Nanobody substitutions against a shikimate dehydrogenase domain

The target is a shikimate dehydrogenase substrate binding N-terminal domain-containing protein from the Terrabacteria group.

Target sequence: MTSSVFLLGDPVSRSLSPAMQNAAFAALGIDCRYVLREVDRAGLAGAMAELRADERILGANVTIPHKESVIAFLDDVDPQAARIGAVNTISRQGARLKGWNTDVG

Starting nanobody binder (numbered sequentially, like the target): EVQLVESGGGLVQPGGSLRLSCTASGMIRSINQMGWYRQAPGNQRELAATINRNGRIIYADSVKGRFTISRDKNTVYLQMNSLKPEDTAVYYCHLIGSRSEYLSREYWGQGTQVTVSS

Predicted complex (target, then binder):
């Protein structure tokens, strides 16, 4: 089955990220699907439980309002992201979830 | 529109049991996960249990060994045993489901009250 990566946020339904990311996957021959996951602050725990429980979900990008609060659900946080206090990228590392911040601006 | 209808709440003595159920209806492409949250007075809503499309289950530490989640098609159940006064809360059904190929979102029930009191 196809792997997936989420964009976790609220709102995200109007995001153009799926079009760009899925075009990149197709161009590189990668069998992966970029999917929006729209959940509010109360629903973040359930979305993280979904990510943890399904190894076909390779990771997530995180946007407003979850960048800070998502840290509590991670097994490890890159030192730079920890110093910033915000995570925008989550990768699966086996059974563990690690957070990063790739905003270089 | 997707609707979640909970039932099975009520008043029970400490040590007692209740079984909650929640049925999803409406147009949904696929169900990724169903679960139960709870909210005690003055607290934030917290996750109690989830079950995903592959049958994988996650419980909050506070309910492990006492609560059992299960699912049959569009209906999710929560068997709650050895209930304690601190389990008193409004229990909300929660569903993550696909709206389209690229979008999934959450849905909430209206909640059912569980009261554990002597």
């Amino acid at each position: 089955m196809t792997s997936s990566v989420f964009l976790l946020g609220d709102p995200v339904s109007r995001s153009l990220s799926p079009a760009m990311q899925n075009a990149a996957f197709a161009a590189l021959g990668i069998d992966c699907r970029y999917v929006l996951r729209e959940v509010d602050r109360a629903g973040l725990a359930g979305a993280m439980a979904e990510l943890r429980a399904d190894e076909r979900i390779l990771g997530a990008n995180v946007t407003i309002p979850h960048k800070e609060s998502v840290i509590a659900f991670l097994d490890d946080v890159d030192p730079q992201a920890a110093r910033i206090g915000a995570v925008n990228t989550i990768s699966r590392q086996g059974a563990r979830l690690k957070g990063w911040n790739t905003d270089v601006g | 529109e997707v609707q979640l209808v909970e039932s099975g709440g009520g008043l029970v003595q400490p040590g007692g049991s209740l079984r909650l159920s929640c049925t999803a209806s409406g147009m949904i492409r696929s169900i990724n996960q169903m679960g139960w949250y709870r909210q005690a007075p003055g607290n934030q809503r917290e996750l109690a249990a989830t079950i995903n499309r592959n049958g994988r289950i996650i419980y909050a530490d506070s309910v492990k060994g006492r609560f059992t989640i299960s699912r049959d098609k569009n209906t999710v159940y929560l068997q709650m045993n050895s209930l304690k006064p601190e389990d008193t809360a409004v229990y909300y059904c929660h569903l993550i489901g696909s709206r389209s190929e690229y979008l999934s979102r959450e849905y909430w029930g209206q909640g059912t009250q569980v009261t554990v009191s002597s």

Every structure and outcome here is a computed prediction, and none rests on measurement.

What does N54H do in the binder's CDR2?

Prediction: It is expected to leave binding about the same, and the starting design remains the parent. Asn54 only grazes the target's loop residue Asp54, and histidine grazes both that residue and the target's Arg56. Neither side chain gets a real hold.

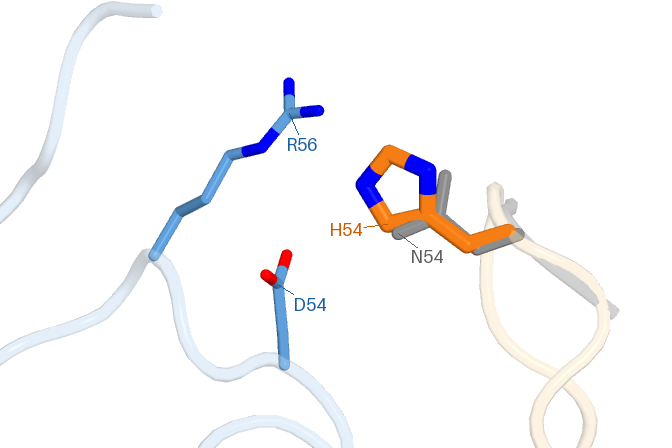
N54H beside target Asp54 and Arg56, with the old side chain gray, the new one orange and target residues blue. These views use one predicted model apiece and draw its polar contacts as dashes; the text goes by what most predictions agree on, which may be fewer bonds.

How does I96F/S104M in CDR3 fare?

Prediction: The pair is predicted to impair binding greatly and is dropped. In the parent, Ile96 rests against target Arg37 and Ala47. Ser104 pairs its backbone with Leu36 and Glu38 on a target strand and hydrogen-bonds to Arg37. The variant has no reliable binding pose. Both replacements are bulkier, so crowding is plausible, but either could be responsible.

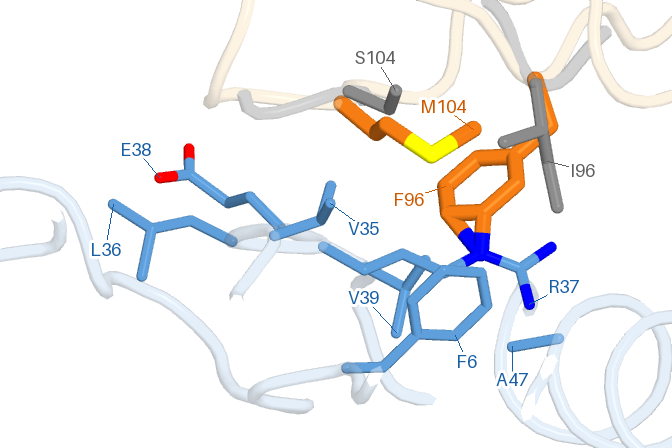
I96F/S104M with target Phe6, Val35 to Val39, and Ala47.

What about Y102F/R105L, also in CDR3?

Prediction: This is predicted to impair binding, so the parent stays. Tyr102 lies against the target's helical Pro18 and Asn22 and pairs its backbone with Leu36, while Arg105 brushes target Glu38. The variant docks differently, with Phe102 against target Val5, Gln21, Phe25 and Tyr34, and Leu105 making no lasting contact. Losing either the hydroxyl or the positive charge might cause the shift.

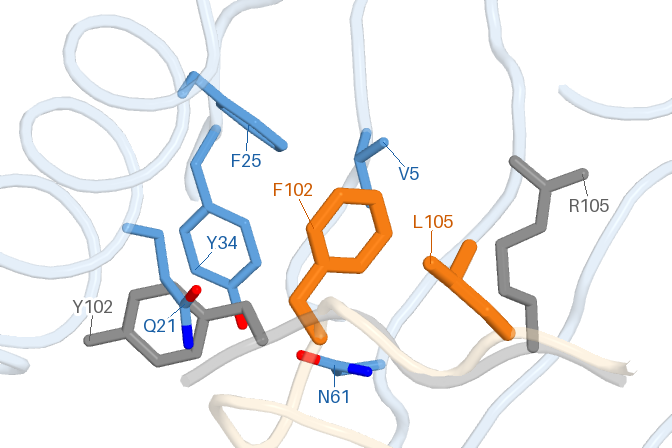
Y102F/R105L near target Val5, Gln21, Phe25, Tyr34 and Asn61, with the old binder overlaid on the new pose.

What happens with Q33L in CDR1?

Prediction: It is predicted to impair binding severely and is set aside. The binder's Gln33 hydrogen-bonds to the backbone of Gly46 and Glu50 in a target helix and leans on Glu50. Leucine's side chain cannot make such bonds, which may be why no dependable pose emerges.

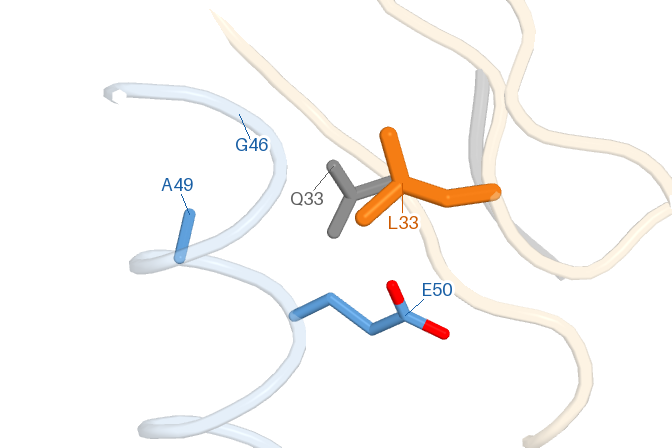
Q33L with target Gly46, Ala49 and Glu50.

How does N32Y/T50I, spanning CDR1 and CDR2, compare?

Prediction: The pair is predicted to impair binding heavily and is not kept. Asn32 skims target Arg37 and Glu50, and the binder's Thr50 skims target Ala49. The variant finds no convincing pose, a loss that these faint contacts do not explain.

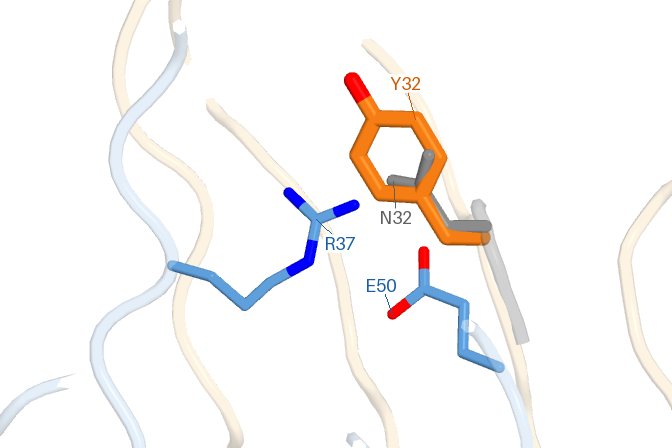
N32Y with target Arg37 and Glu50.

What follows from Y102V/E106H in CDR3?

Prediction: These substitutions are predicted to impair binding, and the parent stands. Valine removes the ring that covers target Pro18 and Asn22. Histidine replaces Glu106, which pairs its backbone with target Glu38, lies against Val39 and hydrogen-bonds to the backbone of Asp40. Both ends of the strand pairing change together, and the resulting pose is too uncertain to interpret.

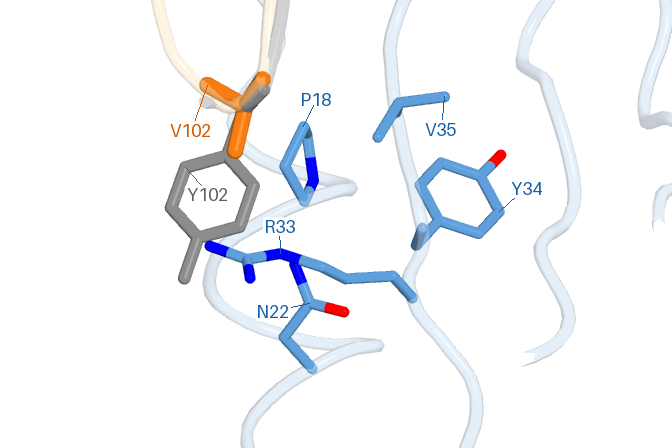
Y102V with target Pro18, Asn22 and Arg33 to Val35.

And Y102W/E106Q at the same positions?

Prediction: This combination is predicted to impair binding and is discarded. Trp102 retains tyrosine's contacts and also reaches target Ala19. Gln106 keeps the backbone pairing and hydrogen-bonds to target Asp40, without glutamate's like charge beside it. The contacts look reasonable and leave the decline unexplained.

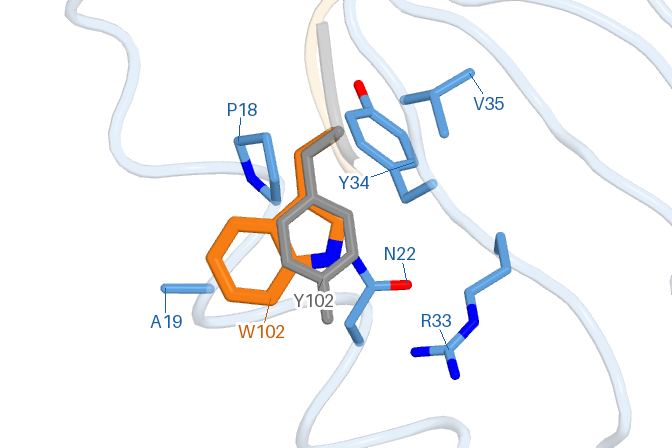
Y102W with target Pro18, Ala19, Asn22 and Arg33 to Val35.

What does N32Y do alone?

Prediction: It is predicted to impair binding greatly, leaving the parent in place. Again no reliable pose appears, so this CDR1 substitution is harmful even without T50I. Asparagine hardly meets target Arg37 and Glu50, but a large ring may not fit there or may reshape the binder's loop.

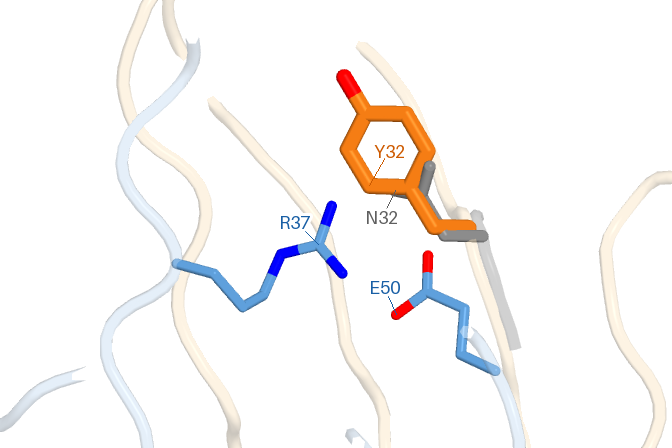
N32Y alone, beside target Arg37 and Glu50.

What is the effect of E106D in CDR3?

Prediction: It is predicted to improve binding and becomes the parent. The shorter acid gives up glutamate's contacts with target Glu38, Val39 and Asp40 and forms a salt bridge with target Arg37, which may account for the gain. Elsewhere in the binder, Ser104 lets go of that arginine and Asn52 gains a hydrogen bond to the backbone of target Ala53.

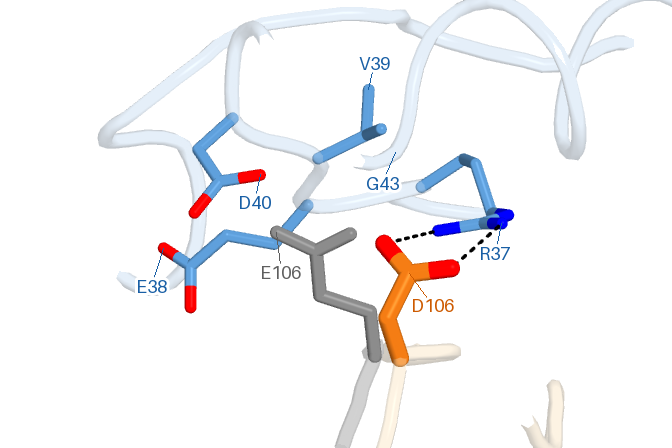
E106D with target Arg37 to Asp40 and Gly43.

How does D106S compare with this parent?

Prediction: Serine is predicted to impair binding, so Asp106 stays. Ser106 restores the backbone pairing with target Glu38 and the contact with Val39, but the salt bridge to Arg37 disappears, as does the bond from the binder's Asn52. A small neutral side chain apparently offers less here than an acid.

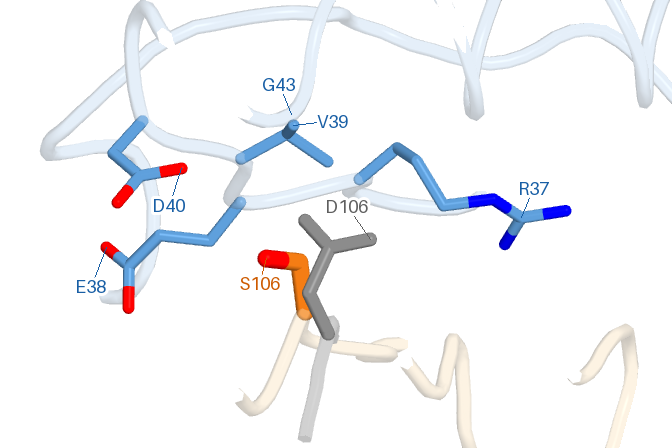
D106S with target Arg37 to Asp40 and Gly43.

What does S104P do in CDR3?

Prediction: It is predicted to impair binding drastically and is dropped. Ser104 makes backbone hydrogen bonds with target Leu36 and Glu38. Proline has no backbone NH to donate and restricts the chain's shape, so it probably breaks the strand pairing. No trustworthy pose remains.

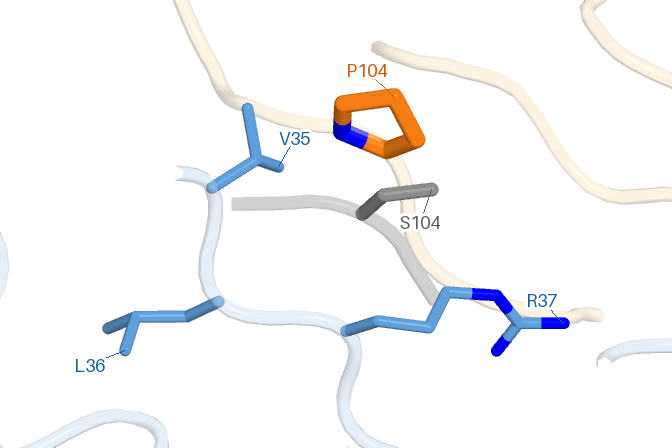
S104P near target Val35 to Arg37, with the variant overlaid on the parent's pose.

What about Q33F/D106N, in CDR1 and CDR3?

Prediction: Together they are predicted to impair binding severely, and the parent is retained. Phenylalanine cannot make the hydrogen bonds from the binder's Gln33 to the target helix, and asparagine lacks the charge that pairs Asp106 with target Arg37. The variant has no dependable pose, and the two effects cannot be separated.

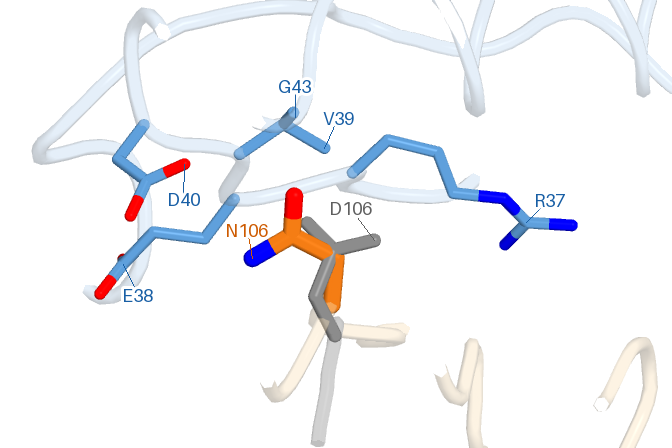
D106N with target Arg37 to Asp40 and Gly43.

How does N54H/L103Y, in CDR2 and CDR3, fare?

Prediction: The pair is predicted to improve binding and is carried forward. Tyr103 keeps leucine's contacts with target Ser13 and Leu36, then extends to lie against Glu38 and hydrogen-bond to it, while the binder's Arg105 loses its salt bridge to that glutamate. His54 turns a glancing contact into a hydrogen bond with target Arg56. N54H made little difference earlier, which hints at tyrosine, but that was in another parent and both may contribute.

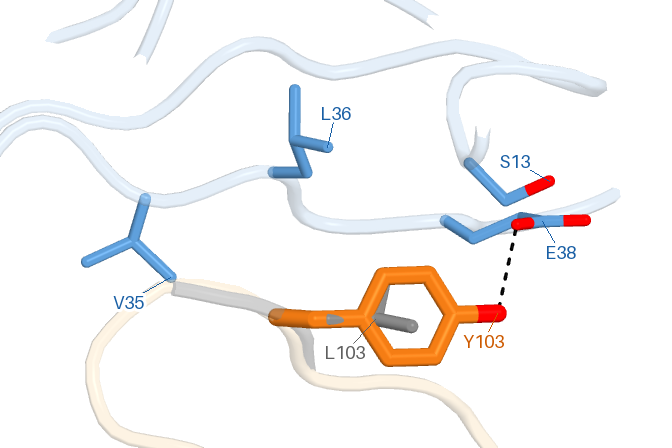
L103Y with target Ser13, Val35, Leu36 and Glu38.

What does I96F do by itself?

Prediction: This CDR3 substitution is predicted to impair binding greatly and is not adopted. The ring keeps isoleucine's current contacts with target Arg37 and Glu50 and adds Phe6. However, the binder's Gln33 and Asn52 lose their hydrogen bonds to the backbone of target Gly46 and Ala53. The extra bulk seems to disturb the fit along the helix.

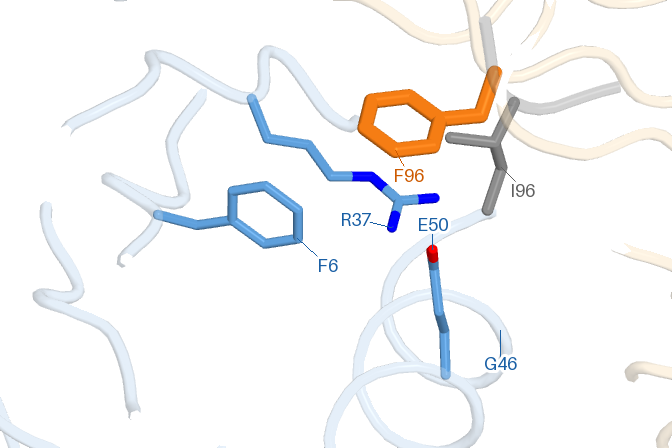
I96F with target Phe6, Arg37, Gly46 and Glu50.

How does Q33L behave in the current parent?

Prediction: It is predicted to impair binding, so glutamine stays. Leu33 still rests on target Glu50 but loses the hydrogen bond to the Gly46 backbone, and the salt bridge from the binder's Asp106 to target Arg37 also goes. Nonpolar contact alone does not appear to replace the amide's bond.

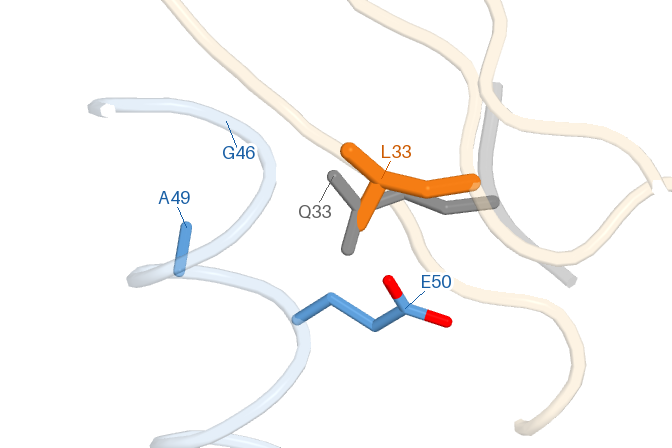
Q33L in this parent, beside target Gly46, Ala49 and Glu50.

What about Q33R at that position?

Prediction: Arginine is predicted to impair binding heavily and is dropped. Although a positive charge might seem suited to target Glu50, the binder's Arg33 makes no stable contact. Its CDR2 residues Asn52, His54 and Ile58 also lose contacts, suggesting that the long side chain cannot settle against the helix as glutamine does.

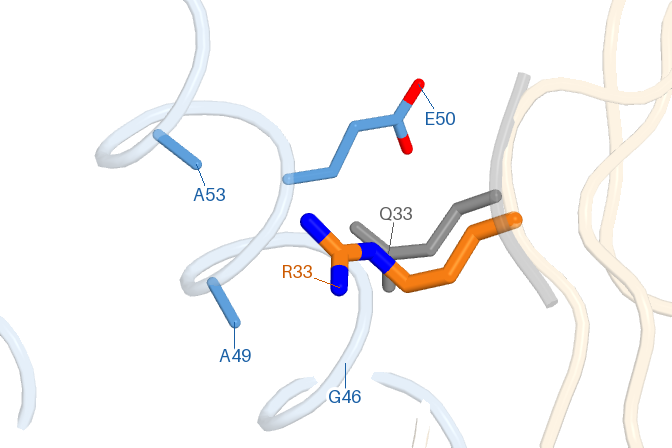
Q33R with target Gly46, Ala49, Glu50 and Ala53.

What comes of R56A/Y103L, in CDR2 and CDR3?

Prediction: The pair is predicted to impair binding, and the parent is kept. The binder's Arg56 rests on target Ala53, which alanine scarcely reaches. Leu103 holds target Ser13 and Leu36 but gives up tyrosine's contact and hydrogen bond with Glu38, although the binder's Arg105 regains its salt bridge there. Either shortened side chain could explain the loss.

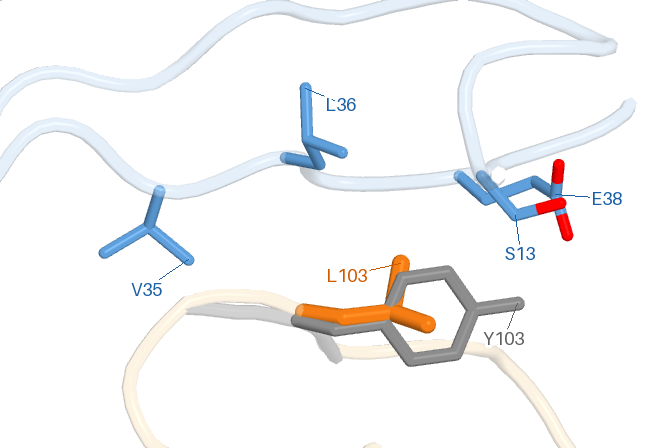
Y103L with target Ser13, Val35, Leu36 and Glu38.

What does D106E do in this parent?

Prediction: Restoring glutamate is predicted to improve binding, and the variant becomes the parent. The salt bridge to target Arg37 goes, but Glu106 pairs its backbone with Glu38, lies against Val39 and Asp40, and hydrogen-bonds to the Asp40 backbone despite the nearby like charge. The binder's Ser104 also regains its bond to Arg37. Aspartate was favored before N54H/L103Y, so the preferred acid seems to depend on the rest of the binder.

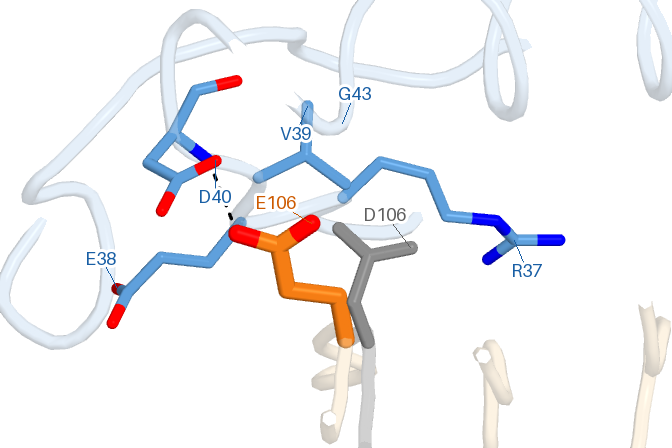
D106E with target Arg37 to Asp40 and Gly43.

What does S104M do on its own?

Prediction: It is predicted to impair binding greatly and is not kept. Met104 preserves the backbone pairing and lies against target Phe6, Val35 and Arg37, but lacks serine's additional hydrogen bonds to Leu36 and Arg37. The binder's Gln33 also loses its hold on target Gly46 and Glu50. As with I96F, added bulk in CDR3 appears to unsettle the helix contacts.

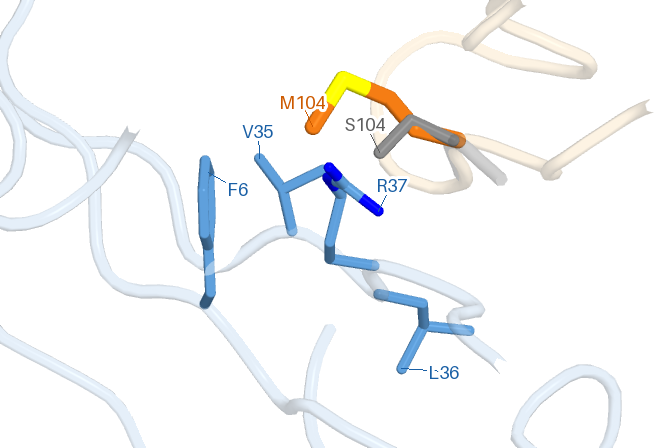
S104M with target Phe6 and Val35 to Arg37.

The best design overall comes from the D106E trial and differs from the start only by N54H/L103Y. It is predicted to bind far better than the start, with a confidently modelled interface.

Final sequence: EVQLVESGGGLVQPGGSLRLSCTASGMIRSINQMGWYRQAPGNQRELAATINRHGRIIYADSVKGRFTISRDKNTVYLQMNSLKPEDTAVYYCHLIGSRSEYYSREYWGQGTQVTVSS

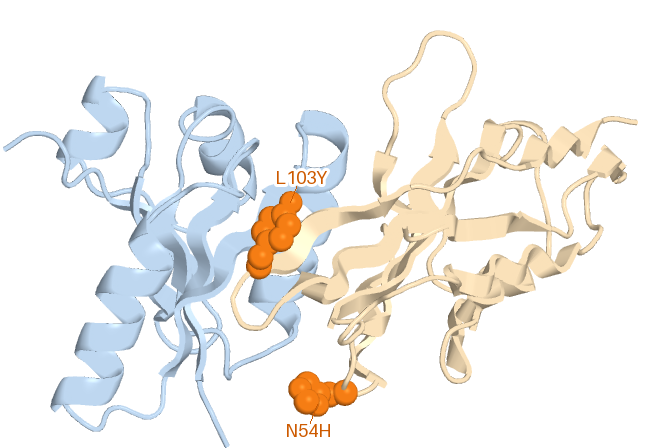
The whole final complex, with the target pale blue, the binder pale orange and side chains that differ from the start as orange spheres.

The predictions favor a binder that grips both a strand and a helix of this target. Along the strand, binder positions 102, 104 and 106 pair their backbones with target Leu36 and Glu38. Position 104 favors small, hydrogen-bonding serine over methionine or proline. Position 106 favors an acid, glutamate in the final setting. Tyrosine at 103 adds a hydrogen bond to target Glu38 and is favored together with His54, which reaches target Arg56. Tyrosine also remains the choice at 102, though its replacements were tried only in pairs.

Against the helix, the predictions favor the binder's Gln33, whose neutral amide bonds to the backbone of target Gly46 and Glu50, and compact, nonpolar Ile96. The binder's Arg56 adds a modelled salt bridge to target Glu55. Ile58 and the framework residues Tyr37, Leu47 and Trp108 cover the helix's alanines and glycines, though these were never varied.

The predictions argue against large rings at binder positions 32 and 96, leucine or arginine at 33, and extra bulk or proline at 104. Added nonpolar contact is not favored when it costs the hydrogen bonds along the target's helix and strand.